The binder covers a mostly helical face of its target, a DUF5063 domain-containing protein from Pedobacter, where a patch of aspartates lies beside exposed tryptophans and histidines. It is a 65-residue minibinder made of two helices and a connecting loop.

Target sequence: MKVYNLSADLKEFMERSSTNIFLSKAREFVFLLETPDIDKNVFYSEAHVKLLELYYAGHKLDLIELKYSSAESGINNDFENKNVNLISELGLQEYYWEVHDPRYFEMKEGLDEGTSLSDKEASQGMLSDDFMDIYVDLKKSLSQIDKMETDEAIEDAFWQLKWGFSNHWGHHCINALRYLHYLNYDGKKTL

Starting binder: SKRERLRKLQFRYALLEGAIQHGGVAELRENHPGFSFAELYALYRAEKEALQQETIRLWKRIELE

This is the structural model for those sequences.
């Protein structure tokens, strides 16, 4: 029988209330997307609540200090979430308008000098793609944490979770939440 | 520099996500005639994953310096 003991620092990180709450909310969203045969209206109502709770928990999650010099490549998880098929059944209603970086008139000077004001025009968001981006980021890291194989893998998983909040799944979460508000509460019900 | 490469990766990723509309899918169709939307979407997902992994590796190196 293999026995793995967490390092003291990693054990302390994992015992934080903010870490435990985040893992709970992340698992709840993943479970929702992996639940087959869920009613469409229930799915979007639950997704709205779960993403709101997830986003708040992501804000509270600490960025773990890296002690290991390399990260394993993420394991591709097969996507078996049948509720993605329900999202696809929205047809054109899964698309919405968004602005990639909404900051007023100032351009983000992070890309090549060719970035222009036209990059601030509305572009098409896709709710099922938002859910996929969030799901894949969460599932990959949760799978590593659940395996409990090495400190290196668990550290990397937590680092990627907070990195993704700041740089990837977090903005997808906000975009999805904004659009879900229109789907669930606006006077023109589309669900 | 590593930061310059990071900027380029972030730009390529942003272009890919912004192009999920007709334009980006049209380019994938042009290079993969006969592919269904599901097949094109899978290629899109794979390219996003590859760019994200490269970005993560580079970002971690910067953080460890």
């Amino acid at each position: 029988m293999k026995v793995y003991n967490l390092s003291a620092d990693l054990k302390e990180f994992m015992e934080r209330s903010s870490t435990n709450i985040f893992l709970s909310k992340a698992r709840e969203f993943v479970f929702l997307l992996e639940t087959p045969d869920i009613d469409k209206n229930v799915f979007y109502s639950e997704a709205h609540v779960k993403l709101l709770e997830l986003y708040y928990a992501g804000h509270k999650l600490d960025l773990i200090e890296l002690k290991y010099s390399s990260a394993e490549s993420g394991i591709n998880n097969d996507f078996e979430n049948k509720n993605v098929n329900l999202i696809s059944e929205l047809g054109l209603q899964e698309y919405y308008w968004e602005v990639h970086d909404p900051r007023y008139f100032e351009m983000k000077e992070g890309l090549d000098e060719g970035t222009s004001l036209s990059d601030k025009e509305a572009s098409q968001g896709m709710l099922s793609d938002d859910f996929m981006d969030i799901y894949v980021d969460l599932k990959k890291s949760l799978s590593q944490i659940d395996k409990m194989e090495t400190d290196e893998a668990i550290e990397d998983a937590f680092w990627q979770l907070k990195w993704g909040f700041s740089n990837h799944w977090g903005h997808h979460c906000i975009n999805a939440l904004r659009y879900l508000h229109y789907l669930n509460y606006d006077g023109k019900k589309t669900l | 520099s590593k930061r310059e490469r990071l900027r380029k990766l972030q730009f390529r990723y942003a272009l890919l996500e912004g192009a999920i509309q007709h334009g980006g899918v049209a380019e994938l169709r042009e290079n993969h005639p006969g592919f269904s939307f599901a097949e094109l979407y899978a290629l899109y997902r794979a390219e996003k994953e590859a760019l994200q992994q490269e970005t993560i590796r580079l970002w971690k190196r910067i953080e460890l310096e």

All structures here are computed, and every verdict on binding is a prediction from a modelled interface, not a measurement. Residues named below with numbers up to 65 are the binder's, and higher numbers are the target's. Each variant is made from and compared with the parent sequence, the best design so far, which changes only where stated.

Problem: Predict the outcome of R7E on complex formation with the target.

Solution: Complex formation is predicted to be about unchanged. Arg7, in the first helix, only grazes the target's Glu109 and Gly110, and Glu7 has no steady partner, so reversing the charge seems to put little at stake.

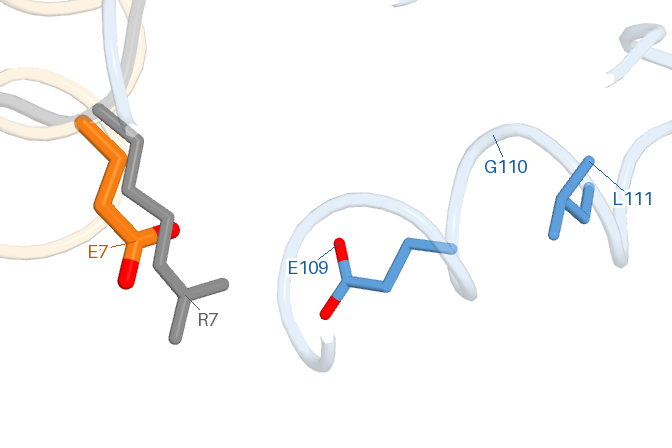
R7E near target Glu109, Gly110 and Leu111, with the old side chain gray, the new one orange and target residues blue. In every panel, a dashed line is a polar contact in that particular model; only those that persist from model to model count as bonds in the text.

Problem: What happens to binding when the binder carries Y44W/Q53N?

Solution: Binding is predicted to deteriorate. In the second helix, Tyr44 lies against the target's Asp129 and hydrogen bonds to it, whereas the bulkier Trp44, lacking a hydroxyl, holds no contact. Position 53 stays marginal, and Glu49 loses its salt bridge to Lys140. Either lost bond could contribute.

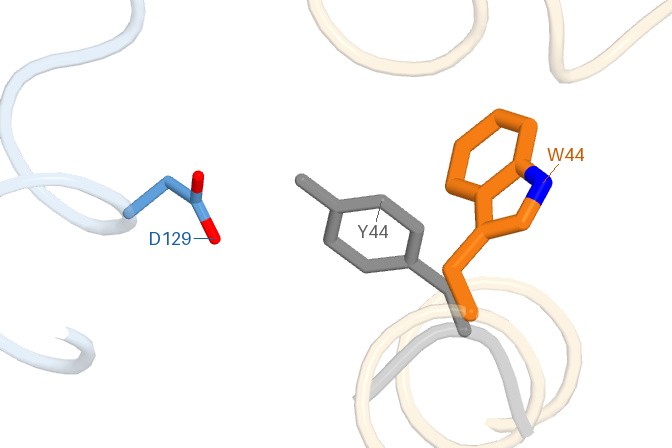
Y44W beside target Asp129.

Problem: What is E49A/T55E likely to do to binding?

Solution: It is expected to diminish it. Ala49 cannot keep the salt bridge to the target's Lys140. Glu55 retains threonine's contact with Trp163 and adds a hydrogen bond to His168, but this may not repay the lost ion pair and the cost of shielding a carboxylate from water.

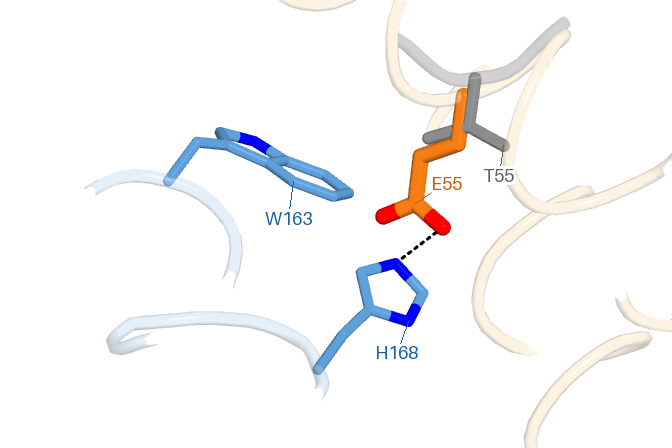
T55E with target Trp163 and His168.

Problem: Predict the outcome of L15F/E17D/H22N/H32Q on complex formation.

Solution: Complex formation is predicted to be strongly disfavoured. Like Glu17, Asp17 hydrogen bonds to the target's His172 while sitting near the like charges of Asp129 and Asp133. Asn22 just reaches Gln124, and positions 15 and 32 remain unengaged. These contacts, and modest changes elsewhere, do not explain so large a drop.

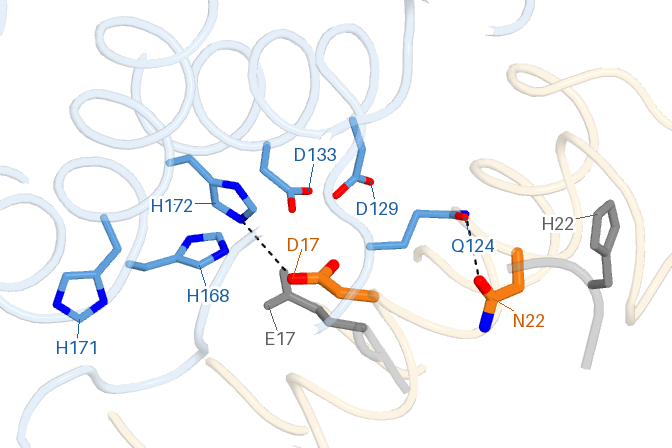
E17D and H22N with target Gln124, Asp129, Asp133 and His172.

Problem: What happens to binding when the binder carries K60M?

Solution: Binding is predicted to improve, and K60M enters the parent sequence. Lys60, late in the second helix, touches the target's Leu66, Ala71 and Trp159 and forms a salt bridge with Asp156. Met60 keeps only Leu66 and Trp159, nonpolar neighbours that may suit an uncharged chain. New contacts from Tyr13 to Trp163 and from Leu15 to Leu111 may also help.

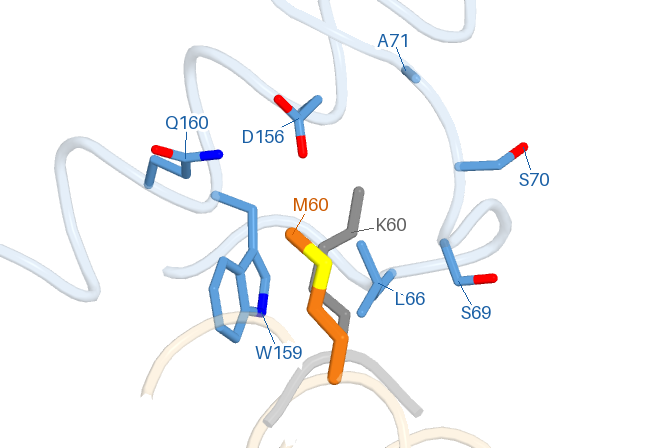
K60M among target Leu66, Ala71, Asp156 and Trp159.

Problem: What is L15K/E17Q/Y44M/R57L likely to do to binding?

Solution: It is expected to diminish it greatly. The variant cannot be placed reliably on the target, so its contacts are unknown. In the parent sequence, Leu15 meets Leu111, Glu17 bonds to His168 and His172, Tyr44 bonds to Asp129, and Arg57 is free. Disturbing three contact sites together is a plausible cause.

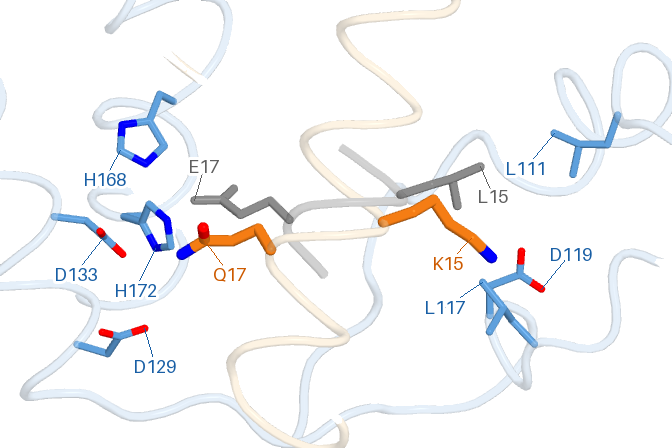
E17Q and L15K overlaid on the parent's pose, with target Leu111, Asp133, His168 and His172.

Problem: Predict the outcome of A19D/M60K on complex formation.

Solution: Complex formation is predicted to be favoured, and both mutations are carried forward. Asp19 rests against the target's Ser118, where alanine had no partner, and His22 gains a hydrogen bond to Lys120. Lys60 recovers Ala71 and the Asp156 salt bridge, and bonds to the Ser70 backbone. The new parent sequence differs from the start only by A19D, which therefore appears useful, but the effect of restoring lysine is not isolated.

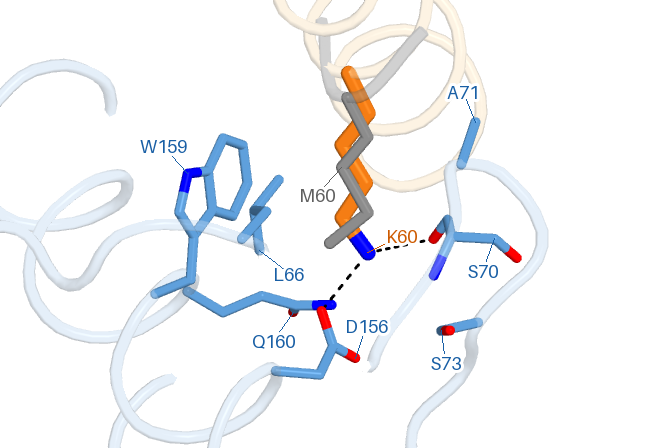
M60K among target Leu66, Ser70, Ala71, Asp156 and Trp159.

Problem: What happens to binding when the binder carries R3E/R12K?

Solution: Modelled binding deteriorates. Position 3 has no steady partner either way, and Lys12 loses arginine's faint contact with the target's Thr115. The binder shifts, parting Phe11 from Lys108 and His22 from Lys120, so the effect may be indirect.

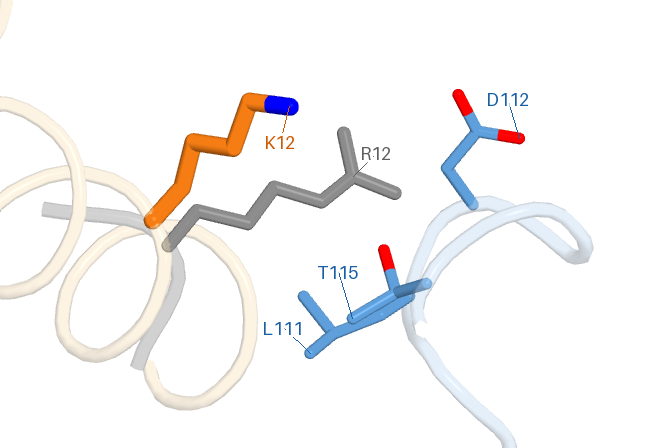
R12K near target Leu111, Asp112 and Thr115.

Problem: What is R61E likely to do to binding?

Solution: It is predicted to diminish it sharply. Arg61 only brushes the target's Ala71, and Glu61 holds no contact, yet the binder moves and distant Arg7 loses Met107 and a salt bridge to Glu106. Repulsion from the target's nearby Glu72 is possible, though the local contacts do not account for the size of the effect.

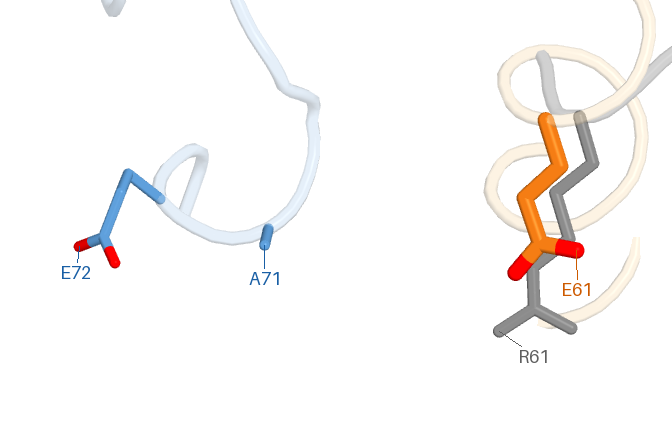
R61E near target Ala71 and Glu72.

Problem: Predict the outcome of H32Q/S36E on complex formation.

Solution: Complex formation is predicted to be heavily disfavoured. Neither position 32, in the loop, nor 36, in the second helix, engages the target before or after. The binder shifts, bringing Glu17 near the like charge of Asp129 and taking Arg7 from Glu106 and Met107. Why it moves is unclear.

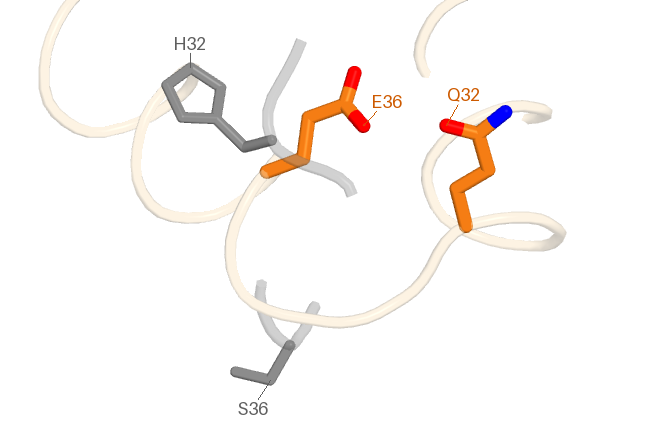
H32Q and S36E, with the parent overlaid on the variant's pose and no target residue close enough to draw.

Problem: What happens to binding when the binder carries A14N/E17Y/Q21L/W59S?

Solution: Predicted binding deteriorates severely. In a shifted pose, Asn14 loosens alanine's contact with the target's His100, and Tyr17 loses glutamate's bonds to His168 and His172, while Leu21 settles against Gln124. Ser59 still meets Trp159 and hydrogen bonds to Trp163, but offers far less nonpolar surface than tryptophan. No single mutation can be blamed.

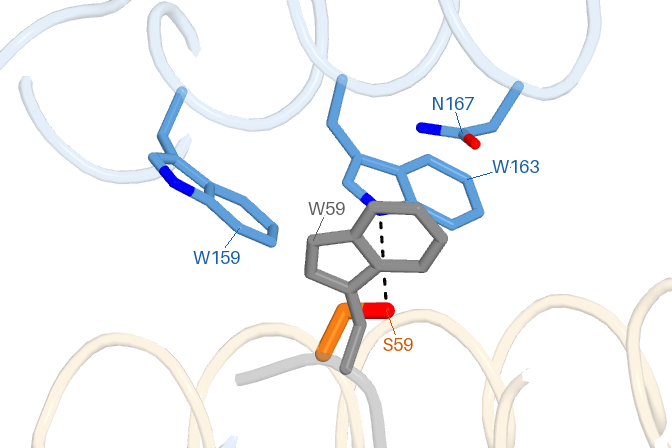
W59S with target Trp159, Trp163 and Asn167.

Problem: What is R12K/H32Q likely to do to binding?

Solution: It is expected to diminish it. Lys12 again gives up a glancing contact with the target's Thr115, and position 32 stays free. Elsewhere, Arg45 loses Met132 and its salt bridge to Asp129, which may matter more than either local change.

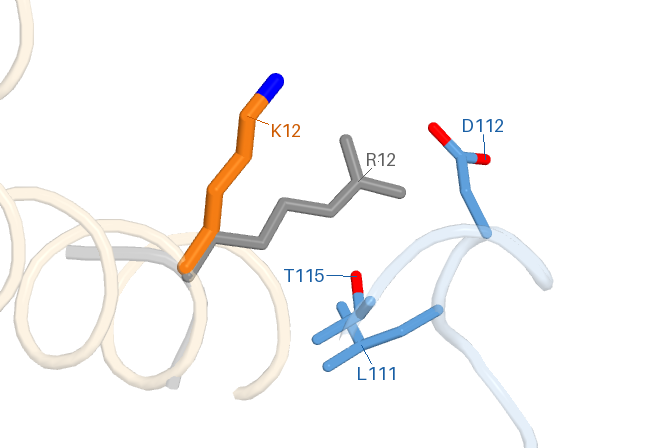
R12K beside target Leu111, Asp112 and Thr115.

Problem: Predict the outcome of W59Y/R61Y on complex formation.

Solution: Complex formation is predicted to be strongly disfavoured. Tyr59 stays against the target's Trp159 and Trp163 and hydrogen bonds to Asn167, while Tyr61 meets Ala71 more fully than arginine does. These reasonable contacts leave the drop unexplained. The binder shifts, and either the smaller ring or the loss of Arg61 could be responsible.

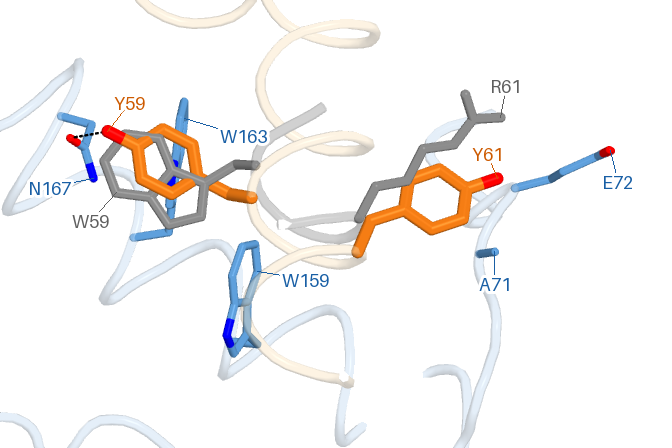
W59Y and R61Y with target Ala71, Trp159, Trp163 and Asn167.

Problem: What happens to binding when the binder carries D19L/Y44R?

Solution: Binding is predicted to deteriorate. Leu19 loses aspartate's contact with the target's Ser118. Arg44 replaces tyrosine's ring contact and hydrogen bond to Asp129 with a salt bridge. That may add little, since the binder's Arg45 and Lys48 already supply positive charge here, although D19L could also explain the decline.

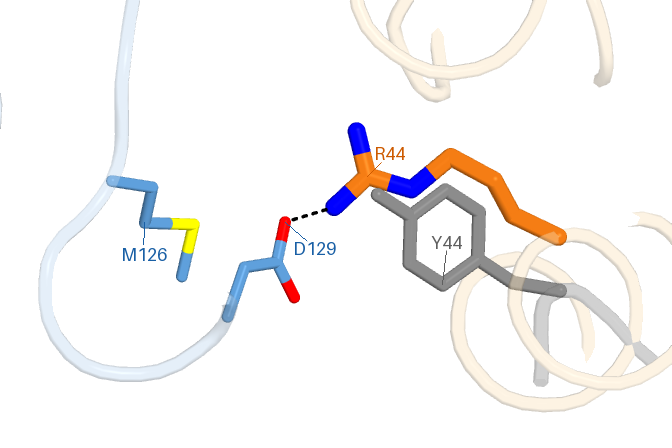
Y44R with target Met126 and Asp129.

Problem: What is Y13N likely to do to binding?

Solution: It is expected to diminish it greatly. Tyr13, in the first helix, lies against the target's Trp163 and His168. The short, polar Asn13 holds neither, and the binder changes position. As the only mutation, it suggests that a large ring here helps seat the helix on the aromatic patch.

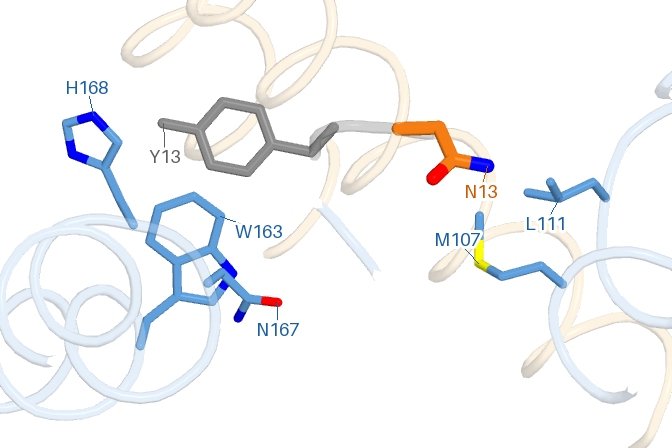
Y13N with target Trp163, Asn167 and His168.

Problem: Predict the outcome of E17Y/G23A/H32Q/S36E on complex formation.

Solution: Complex formation is predicted to be favoured, and all four mutations join the parent sequence. Where Glu17 faces the like charge of the target's Asp133, Tyr17 hydrogen bonds to it, and also bonds to and lies against His168 and His172. In a shifted pose, the previously free position 32 hydrogen bonds to Tyr95, and Val25 meets Tyr95 and Gln124. Ala23 and Glu36 have no partners, though alanine may steady the helix.

Three of these mutations appeared in much poorer variants, so the benefit seems to depend on the combination. Arg7 loses Glu106 and Met107 here too, making that loss a weak explanation for earlier declines.

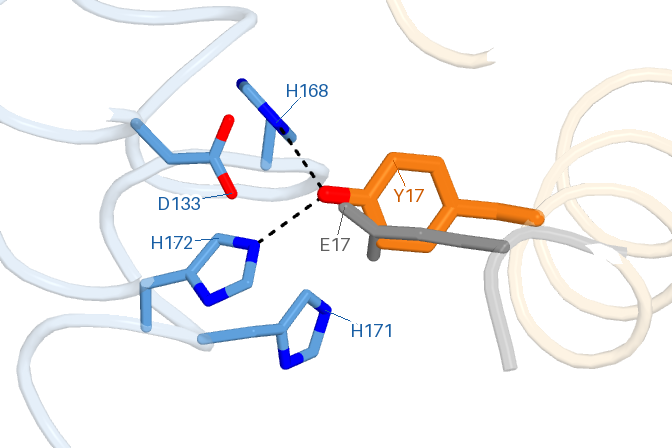
E17Y with target Asp133, His168, His171 and His172.

Problem: What happens to binding when the binder carries A26D?

Solution: Predicted binding stays about level, and the mutation is not kept. Late in the first helix, alanine and aspartate both merely skim the target's Gln124, so the added charge probably remains in water.

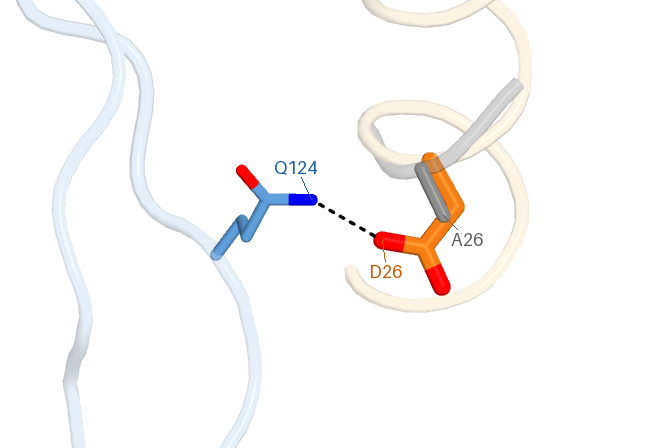
A26D near target Gln124.

Problem: What is D19E likely to do to binding?

Solution: It is expected to do next to nothing, and Asp19 stays. In the current pose, Asp19 no longer has a steady partner, and the longer glutamate, with the same charge, finds none either.

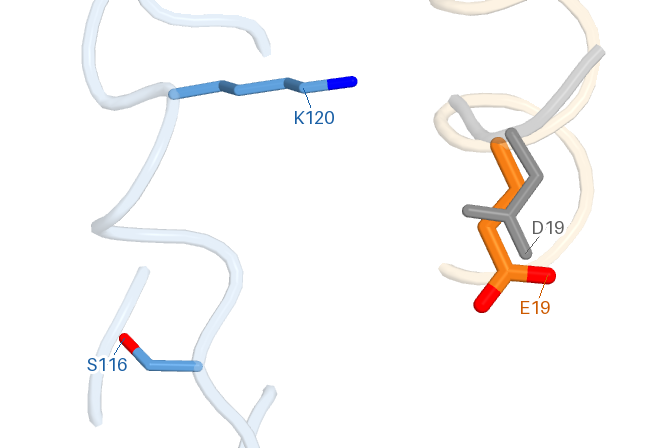
D19E near target Ser116 and Lys120.

The best design overall carries E17Y/A19D/G23A/H32Q/S36E. It is predicted to bind far better than the start, and its interface is modelled with confidence.

Final binder: SKRERLRKLQFRYALLYGDIQHAGVAELRENQPGFEFAELYALYRAEKEALQQETIRLWKRIELE

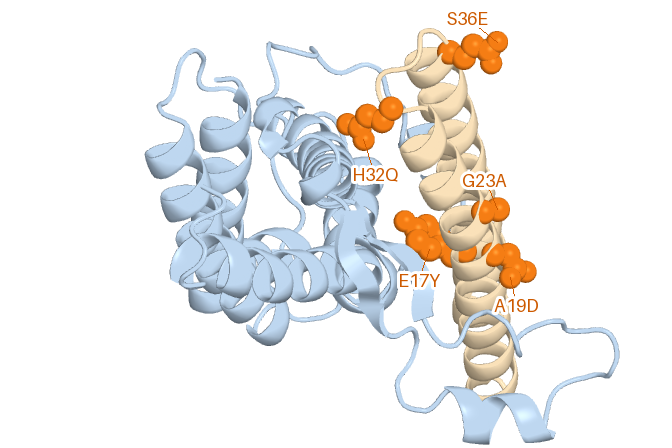
The final complex, with the target pale blue, the binder pale orange and side chains that differ from the start as orange spheres.

The predictions favour a binder that covers the target's Trp159 and Trp163 with large rings and nonpolar surface, supplied by Tyr13, Ile56 and Trp59. Nearby, Leu64 and a long side chain at 60, lysine or methionine, cover the target's Leu66.

At the acidic patch, they favour positive charges and hydrogen bond donors. The binder's Arg45 and Lys48 pair with Asp129 and Asp133, Tyr41 and Tyr44 bond to Asp129, and Gln52 bonds to Asp137, while Glu49 pairs with neighbouring Lys140. With suitable accompanying mutations, tyrosine at 17 links Asp133 to the histidines, and glutamine at 32 joins Val25 and Arg29 on the target's Tyr95.

The clearest changes to avoid, by these predictions, are a small polar residue at 13 and an acid at 61. Replacing Arg12, Tyr44, Glu49 or Trp59 also looks unfavourable, though each was changed only alongside other mutations. Positions 7, 19 and 26 tolerate acidic side chains, but Arg61 shows that sparse contact alone does not make a position safe to change.